# Designing a minibinder for a Streptomyces Beta-Ig-H3/fasciclin protein

The target is a Beta-Ig-H3/fasciclin protein from Streptomyces, or possibly one domain of it. The site is a stretch of beta strands and adjoining loops, where hydrophobic side chains lie beside several acidic ones.

Target sequence: MPVSLPKSPRLRGAFVRGAAVTAAVAGGLALSAPTASAAVGDTAPSCVSRTVYSTPDGFDVLLENKCASQMSVKVIVDYGGDSNCYVMSKNTVQVFVYEGIFGSYHKTVLC

The binder is a helical miniprotein of 85 residues that meets the site with its first two helices.

Starting design: QHLSEPERMLKIKLAMQVIQEIEDLMKQGKMTEKLQQRYLRILEDEFAADGDPDILQMIQNLKQRFAKYNKEQRKKNGGKNNQNQ

The two are predicted to dock like this:
Amino acid sequence: MPVSLPKSPRLRGAFVRGAAVTAAVAGGLALSAPTASAAVGDTAPSCVSRTVYSTPDGFDVLLENKCASQMSVKVIVDYGGDSNCYVMSKNTVQVFVYEGIFGSYHKTVLC
Amino acid sequence: QHLSEPERMLKIKLAMQVIQEIEDLMKQGKMTEKLQQRYLRILEDEFAADGDPDILQMIQNLKQRFAKYNKEQRKKNGGKNNQNQ
């Protein structure tokens, strides 16, 4: 039969790719969140530390990768030019110097 | 206040990495006096705040290197600029 399928739910595709996603449940300790939030363009995780220093002509950002792996990140600037994508090994730092009186720090994202 | 020894050694390593970036910029001729002050602020505020003598020595050495670099840059640029290169 053919029958089996439905009840449950049927539509399975419906959501169920969650089956795989449910595999995400394995995240008890692994945390399902990591798999859901680590896409290019997303805000970088908090283990990428960022310290912003305001200056009269702009701002500087000190990035530190405290994560357990390499991270690729860039600084997004409102009303100004963003940084390049920095490929940062674990336990490294990168300085981004922004010059421009109209630009402001917005966020640090994965790239 | 007190960093564990591994944390202190990491902090020194990270300060050295910032200084290496500064050295690369000096080799490229891109280390303006404005940038020098901004990098010094970061090193002083983020790495030297607890008074680590190794980091303080690194910063003093860097300031001397900036002074030499600035003289060399003015010799190259001032001569040309002042004389309508």
């Amino acid at each position: 039969m053919p029958v089996s399928l439905p009840k449950s739910p049927r539509l399975r595709g419906a959501f169920v790719r969650g089956a795989a996603v449910t595999a995400a449940v394995a995240g008890g300790l692994a945390l399902s969140a990591p798999t859901a939030s680590a896409a290019v363009g997303d805000t970088a995780p908090s283990c990428v530390s960022r310290t912003v220093y305001s200056t009269p002509d702009g701002f500087d950002v000190l990035l530190e990768n405290k994560c357990a792996s390499q991270m690729s990140v860039k600084v997004i600037v409102d009303y100004g030019g963003d940084s390049n994508c920095y490929v940062m090994s674990k336990n490294t730092v990168q300085v981004f110097v922004y010059e421009g009186i109209f630009g402001s720090y917005h966020k640090t994202v994965l790239c | 206040q007190h960093l564990s020894e591994p944390e202190r050694m990491l902090k020194i390593k990270l300060a050295m990495q910032v200084i290496q970036e500064i050295e690369d910029l000096m080799k490229q001729g891109k280390m303006t006096e404005k940038l020098q002050q901004r990098y010094l602020r970061i090193l002083e505020d983020e790495f030297a705040a607890d008074g680590d003598p190794d980091i303080l020595q690194m910063i003093q050495n860097l300031k001397q290197r900036f002074a030499k670099y600035n003289k060399e840059q003015r010799k190259k640029n001032g001569g040309k600029n002042n004389q309508n290169q």

Every structure and outcome here comes from computation, and none has been tested in the laboratory. Each mutant is made from the running best, initially the starting design, and compared with it. Replacements always refer to binder residues.

## 1. L10Y+Y39T

Q: Binder L10, in helix 1, rests against target N91, while Y39, in helix 2, covers target V95 and V97. Does L10Y+Y39T reduce the binder's predicted affinity for the target?

A: Yes, predicted affinity seems to fall sharply, and the running best is unchanged. The mutant cannot be placed reliably on the target. Threonine may be too small to cover the two valines as the ring does, though L10Y could also contribute.

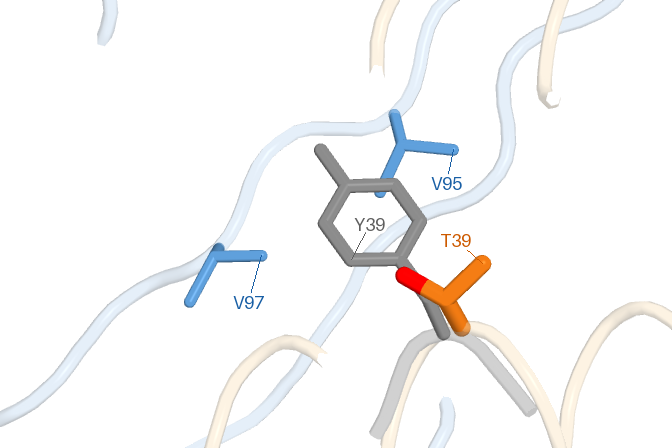
Y39T laid onto the earlier design's pose, with the old side chain gray, the new one orange, and target V95 and V97 blue. Each close-up shows one of several predicted models, with close polar atoms joined by dashes; the discussion ignores those that don't recur across predictions.

## 2. R38Y+I42L

Q: In helix 2, binder R38 forms salt bridges with target D60 and E99, lies against T55 and D60, and hydrogen-bonds to the Y98 backbone. Binder I42 sits on target Y53, L62 and V95. In predicted binding, is R38Y+I42L an improvement or a regression over the running best?

A: A large regression, so it is dropped. No dependable bound arrangement emerges. Tyrosine lacks the charge that pairs with the two acids, a likely cost, and leucine's different branching may also fit less well.

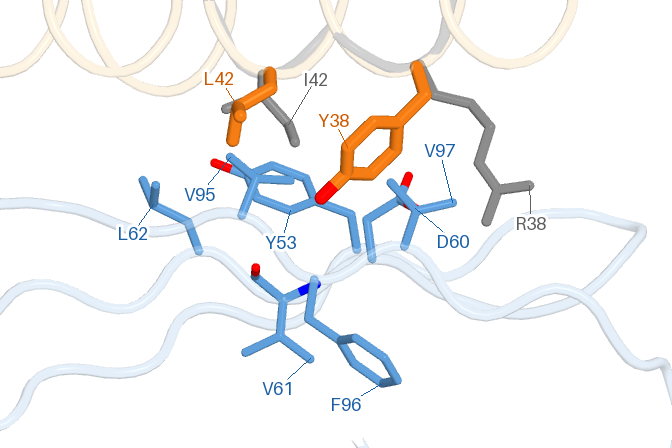
R38Y+I42L overlaid on the earlier pose, near target Y53, D60, L62, V95 and V97.

## 3. L14K+Q17F

Q: In helix 1, binder L14 touches target E64, T92 and V93. Binder Q17 also meets target T92 and V93, with a hydrogen bond to the V93 backbone. Imagine a version differing from the running best only by L14K+Q17F. How would its affinity compare?

A: Much lower predicted affinity, and the mutant is set aside. Its position on the target is uncertain. Phenylalanine adds bulk and cannot make glutamine's hydrogen bond, which could explain the loss, but this pair does not separate the two replacements.

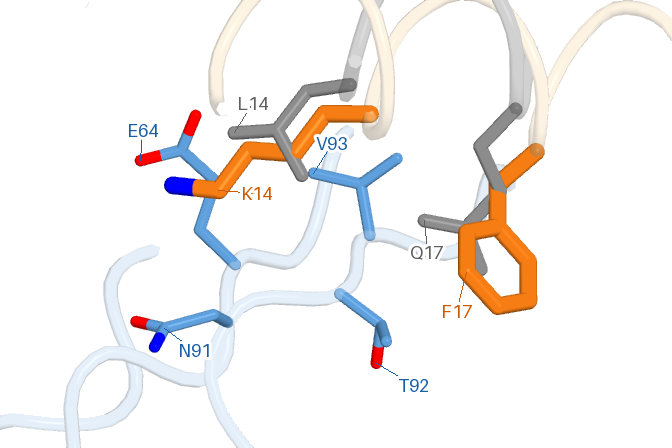
L14K+Q17F beside target E64, N91, T92 and V93.

## 4. R41E+D45A

Q: In helix 2, binder R41 lies against target Y53 and hydrogen-bonds to the S54 backbone, while binder D45 only grazes that tyrosine. Does R41E+D45A reduce affinity?

A: Yes, computed affinity appears to drop steeply, so the starting design stays. There is no trustworthy pose to inspect. Glutamate cannot donate arginine's hydrogen bond, and its negative charge may be unwelcome at an acidic site; the share due to D45A is unknown.

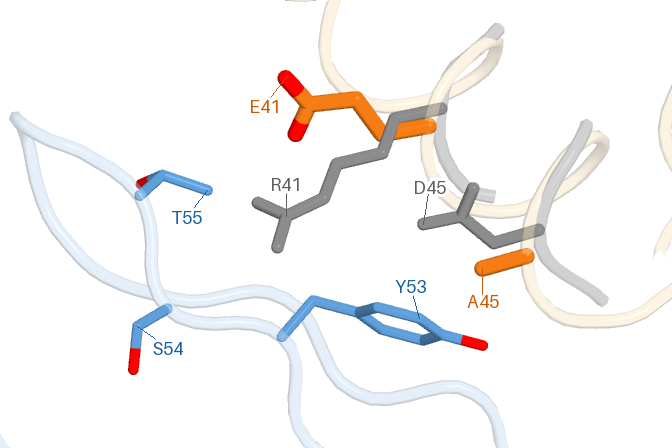
R41E+D45A with target Y53, S54 and T55.

## 5. I42V+E46V

Q: Binder I42 contacts target Y53, L62 and V95. One turn along helix 2, E46 hydrogen-bonds to target Y53 and touches L62. Is I42V+E46V an improvement or a regression in modelled binding?

A: A large regression, and neither replacement is kept. The mutant finds no convincing placement. Both side chains become shorter, which may leave the hydrophobic patch poorly covered, and valine offers no side-chain hydrogen bond.

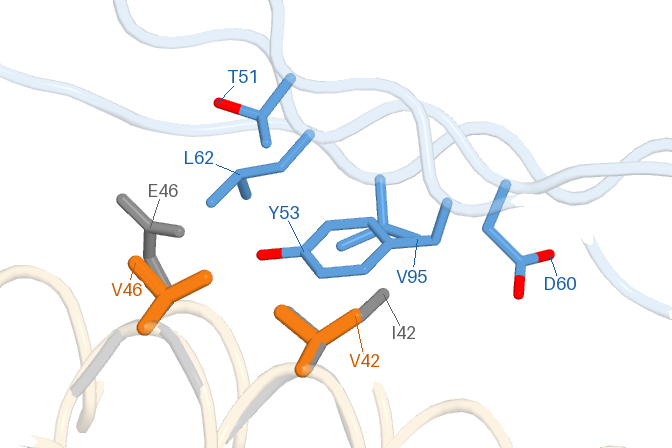
I42V+E46V superimposed on the earlier pose, with target Y53, L62 and V95.

## 6. Q17S+R38L

Q: Binder Q17 meets target T92 and V93, and binder R38 pairs with target D60 and E99. Picture the running best with only Q17S+R38L changed. How would its affinity compare?

A: Far lower predicted affinity, so the running best stands. Binder S17 keeps glutamine's contacts, including the backbone hydrogen bond, but L38 merely rests on target D60. Elsewhere, binder L14 and V18 gain contact with target N91 and V93, respectively, while binder Y39 and F47 lose target V97 and L62. The missing salt bridges and hydrogen bond at position 38 seem the likeliest cause, although R38L is not tested alone.

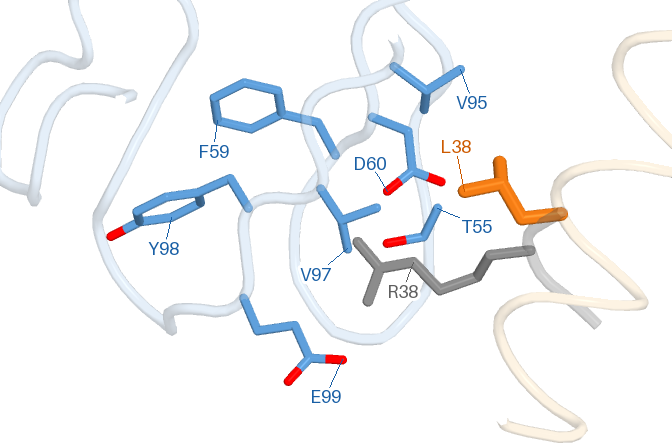
R38L among target T55, D60, Y98 and E99.

## 7. Q17V+R41L

Q: Binder Q17 and R41, on separate helices, hydrogen-bond to the target backbone at V93 and S54, respectively. Does Q17V+R41L reduce affinity?

A: Yes, a large decrease is predicted, and the mutant is discarded. Its docking is unresolved. Neither new side chain can form a hydrogen bond, so each helix may lose a polar anchor.

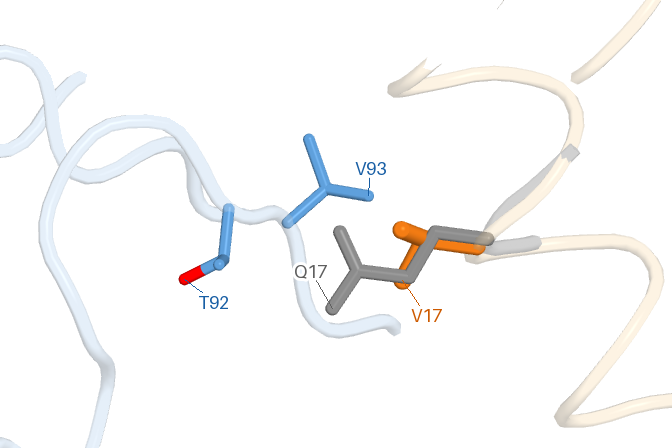
Q17V laid onto the earlier pose, next to target T92 and V93.

## 8. R38Y+F47L

Q: Binder R38 engages target D60 and E99, and F47, farther along helix 2, leans on target L62. For predicted binding, is R38Y+F47L an improvement or a regression?

A: A large regression, leaving the starting design in place. No reliable complex is obtained. Both mutants containing R38Y fare badly, which points toward the lost arginine, though each carries a second replacement.

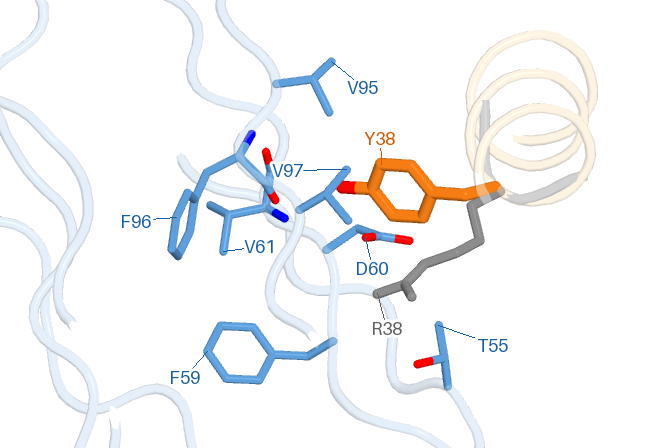
R38Y overlaid on the earlier pose, with target T55, F59, D60 and V97.

## 9. L14K+E46H

Q: Binder L14 lies against target E64, T92 and V93, while binder E46 touches target L62 and hydrogen-bonds to Y53. Imagine changing only L14K+E46H. How would affinity compare?

A: Much higher predicted affinity, and this mutant becomes the running best. Binder K14 forms a salt bridge with target E64 and touches N91 and V93. Binder H46 stays on target L62 and hydrogen-bonds to E64 instead of Y53. Adding a positive charge and removing a negative one probably suits this acidic neighbourhood. L14K also appears in mutant 3, making Q17F the stronger suspect there.

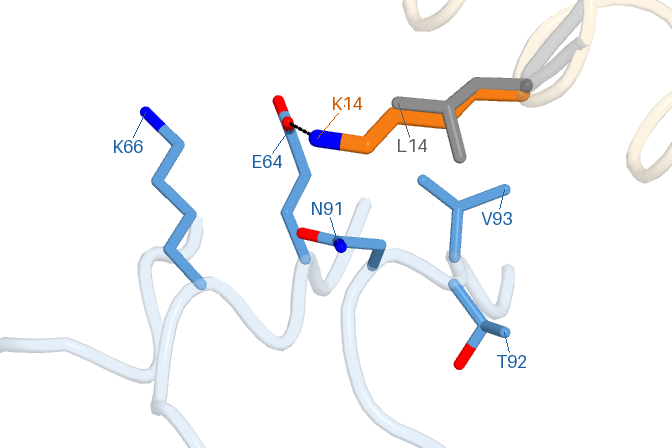
L14K with target E64, K66, N91, T92 and V93.

## 10. R38W+H46T

Q: Binder R38 now pairs with target D57, D60 and E99 and hydrogen-bonds to the F59 and Y98 backbones. Binder H46 meets target L62 and E64. Does R38W+H46T reduce affinity?

A: Yes, modelled affinity seems to decrease greatly, so mutant 9 remains the running best. The binding geometry cannot be established. Bulky, neutral tryptophan is unlikely to reproduce arginine's polar network, and threonine may fall short of histidine's partners.

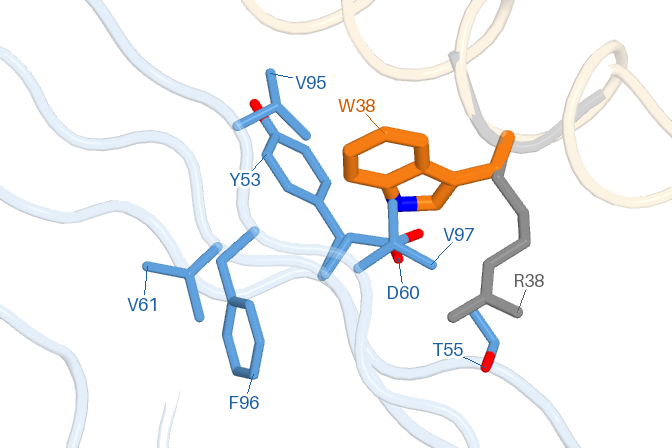
R38W superimposed on the earlier pose, near target Y53, T55, D60 and V97.

## 11. R38K+F47M

Q: Binder R38 bridges three target acids, and binder F47 rests on target L62. In computed binding, is R38K+F47M an improvement or a regression?

A: A large regression, and it is not carried forward. No pose is clear enough to interpret. Lysine keeps the charge but lacks arginine's broad, flat group of hydrogen-bond donors, so charge alone may be insufficient. Losing the ring at position 47 could also matter.

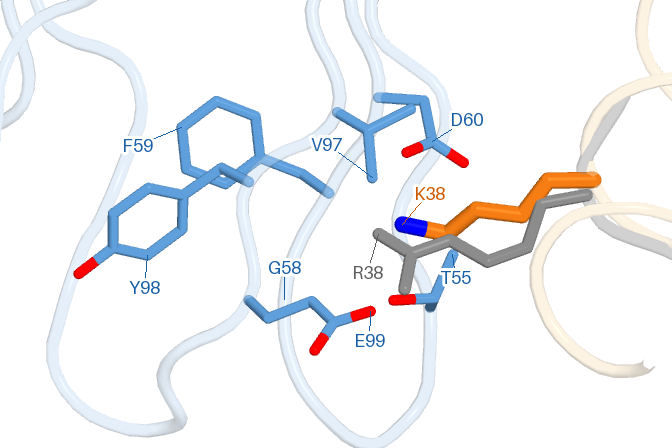
R38K laid onto the earlier pose, with target F59, D60, Y98 and E99.

## 12. L25E+K34R

Q: Binder L25, in helix 1, has no lasting target contact, while K34, in helix 2, forms a salt bridge with target D57. Suppose only L25E+K34R is changed. How would affinity compare?

A: Predicted affinity is roughly unchanged, and the running best stays. Binder R34 pairs with both target D57 and E99, binder E25 remains unengaged, and binder Y39 loses contact with target V97. The extra salt bridge may add little because binder R38 already pairs with the same acid.

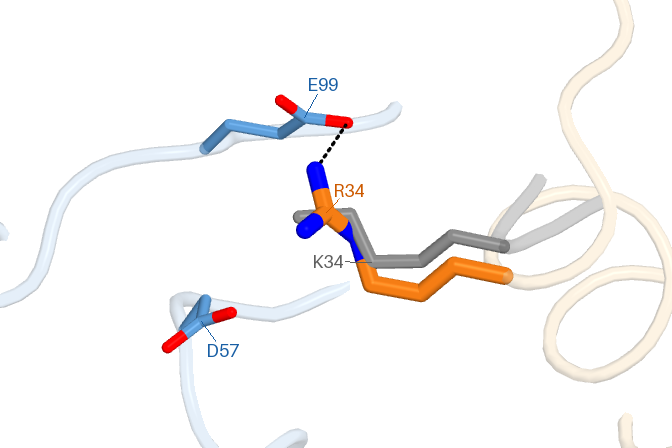
K34R beside target D57 and E99.

## 13. E21M+Q60E

Q: Binder E21, in helix 1, hydrogen-bonds to target Q94, while binder Q60, in helix 3, makes no consistent contact. Does E21M+Q60E reduce affinity?

A: No, predicted affinity seems to increase, and both replacements join the running best. Binder M21 lies across target V93, Q94 and V95, although binder V18 loses its contact with target V95. Trading an acid for a flexible hydrophobic chain plausibly suits these valines. Binder E60 still has no regular partner on the target, so E21M is the likelier contributor, though it is not isolated.

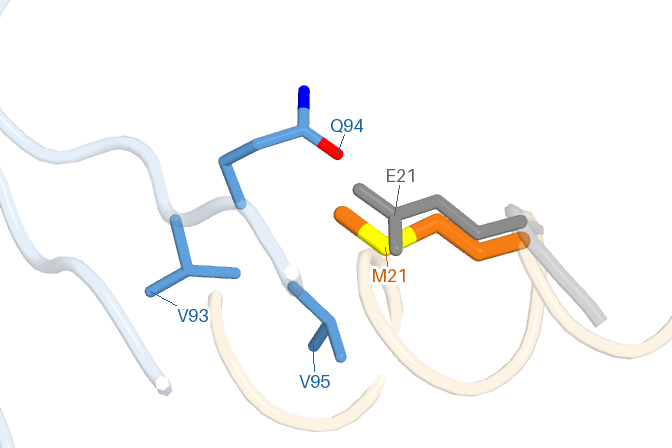
E21M with target V93, Q94 and V95.

## 14. K14R+M21F

Q: Binder K14 pairs with target E64, and binder M21 spans target V93 to V95. For expected binding, is K14R+M21F an improvement or a regression?

A: Neither; it performs on par, and mutant 13 is retained. Binder R14 keeps the salt bridge and adds a hydrogen bond to target N91, but approaches the like-charged target K66. Binder F21 touches target V93 and Q94. Both it and binder I42 lose target V95, while binder H46 gains packing against target E64. These gains and losses may cancel.

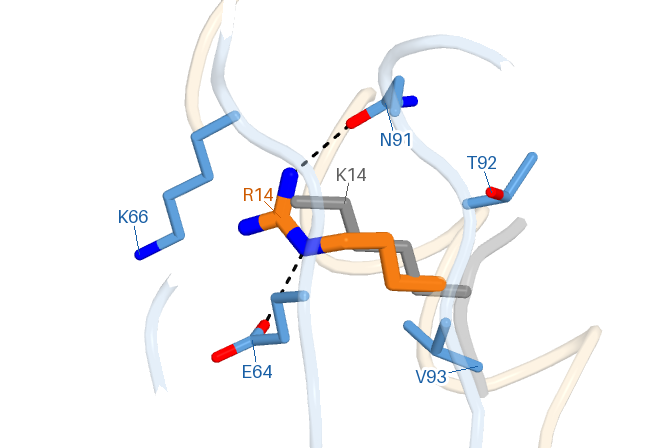
K14R among target E64, K66, N91, T92 and V93.

## 15. K14L+M16L

Q: Binder K14 contacts target E64, N91 and V93, while its helix 1 neighbour M16 has no stable target contact. Imagine the running best with only K14L+M16L changed. How would its affinity compare?

A: Comparable predicted affinity, so the running best holds. The restored binder L14 rests on target E64, T92 and V93, and binder L16 stays uninvolved. Target E64 loses both the salt bridge and its hydrogen bond from binder H46, with no evident cost. This suggests that mutant 9 owes more to E46H, perhaps through removal of a negative charge near target E64.

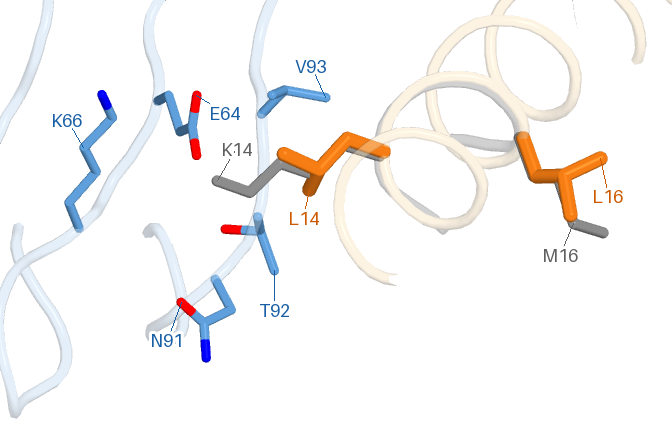
K14L+M16L with target E64, K66, N91, T92 and V93.

## 16. R41V+F47Y

Q: Binder R41 meets target Y53 and the S54 backbone, and binder F47 touches target L62. Does R41V+F47Y reduce affinity?

A: Yes, predicted affinity seems to fall a long way, and the mutant is rejected. Binder Y47 still touches target L62, but binder V41 makes no persistent contact. Binder R38 also loses its salt bridge to target D57, and binder I42 loses target L62. Shortening position 41 may unsettle helix 2, although the new hydroxyl at 47 could share the blame.

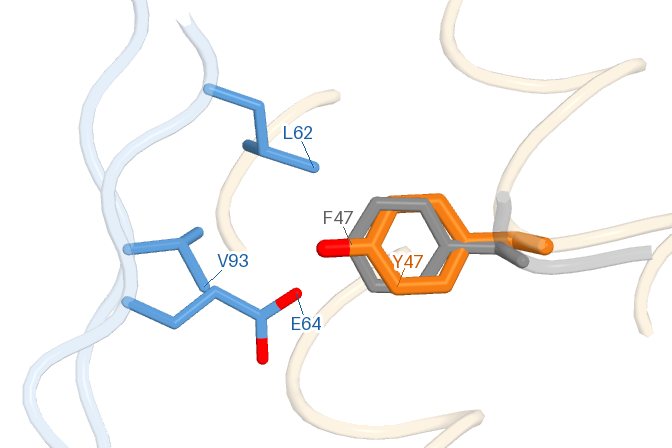
F47Y near target L62, E64 and V93.

## The overall best design

The best design is mutant 13, which carries L14K+E21M+E46H+Q60E relative to the start. It is predicted to bind far better than the starting design, with a confidently modelled interface.

Final sequence: QHLSEPERMLKIKKAMQVIQMIEDLMKQGKMTEKLQQRYLRILEDHFAADGDPDILQMIENLKQRFAKYNKEQRKKNGGKNNQNQ

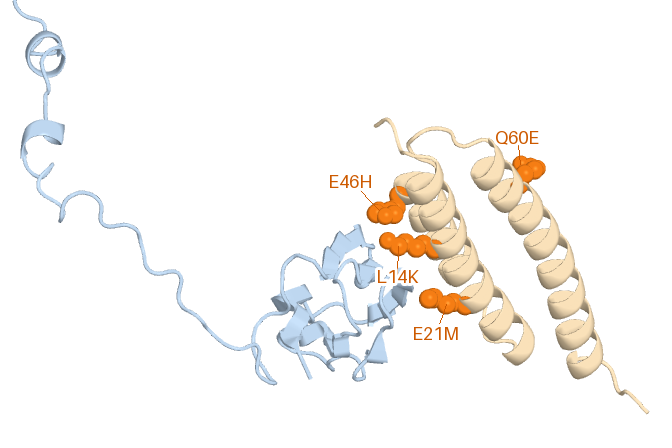
The whole final complex, with the target pale blue, the binder pale orange, and side chains that differ from the start as orange spheres.

## What this target wants from a binder

Because replacements come in pairs, preferences at single positions are inferences. The predictions most consistently favor arginine at binder position 38, where it reaches target D57, D60 and E99 and two backbone groups. Every mutant with tyrosine, leucine, tryptophan or lysine there fares far worse.

Along the rest of helix 2, they favor keeping R41 against target Y53 and S54, with binder Y39, I42 and F47 covering the hydrophobic surface of target Y53, L62, V95 and V97. Binder position 34 accepts lysine or arginine, and position 46 appears to prefer histidine to glutamate.

On helix 1, the predictions favor a polar residue such as glutamine at 17, able to hydrogen-bond to the target V93 backbone, and methionine or phenylalanine at 21. Position 14 tolerates leucine, lysine or arginine. They argue against shrinking the hydrophobic side chains of helix 2, giving up hydrogen bonds to the target backbone, or placing acidic residues opposite the target's own acids.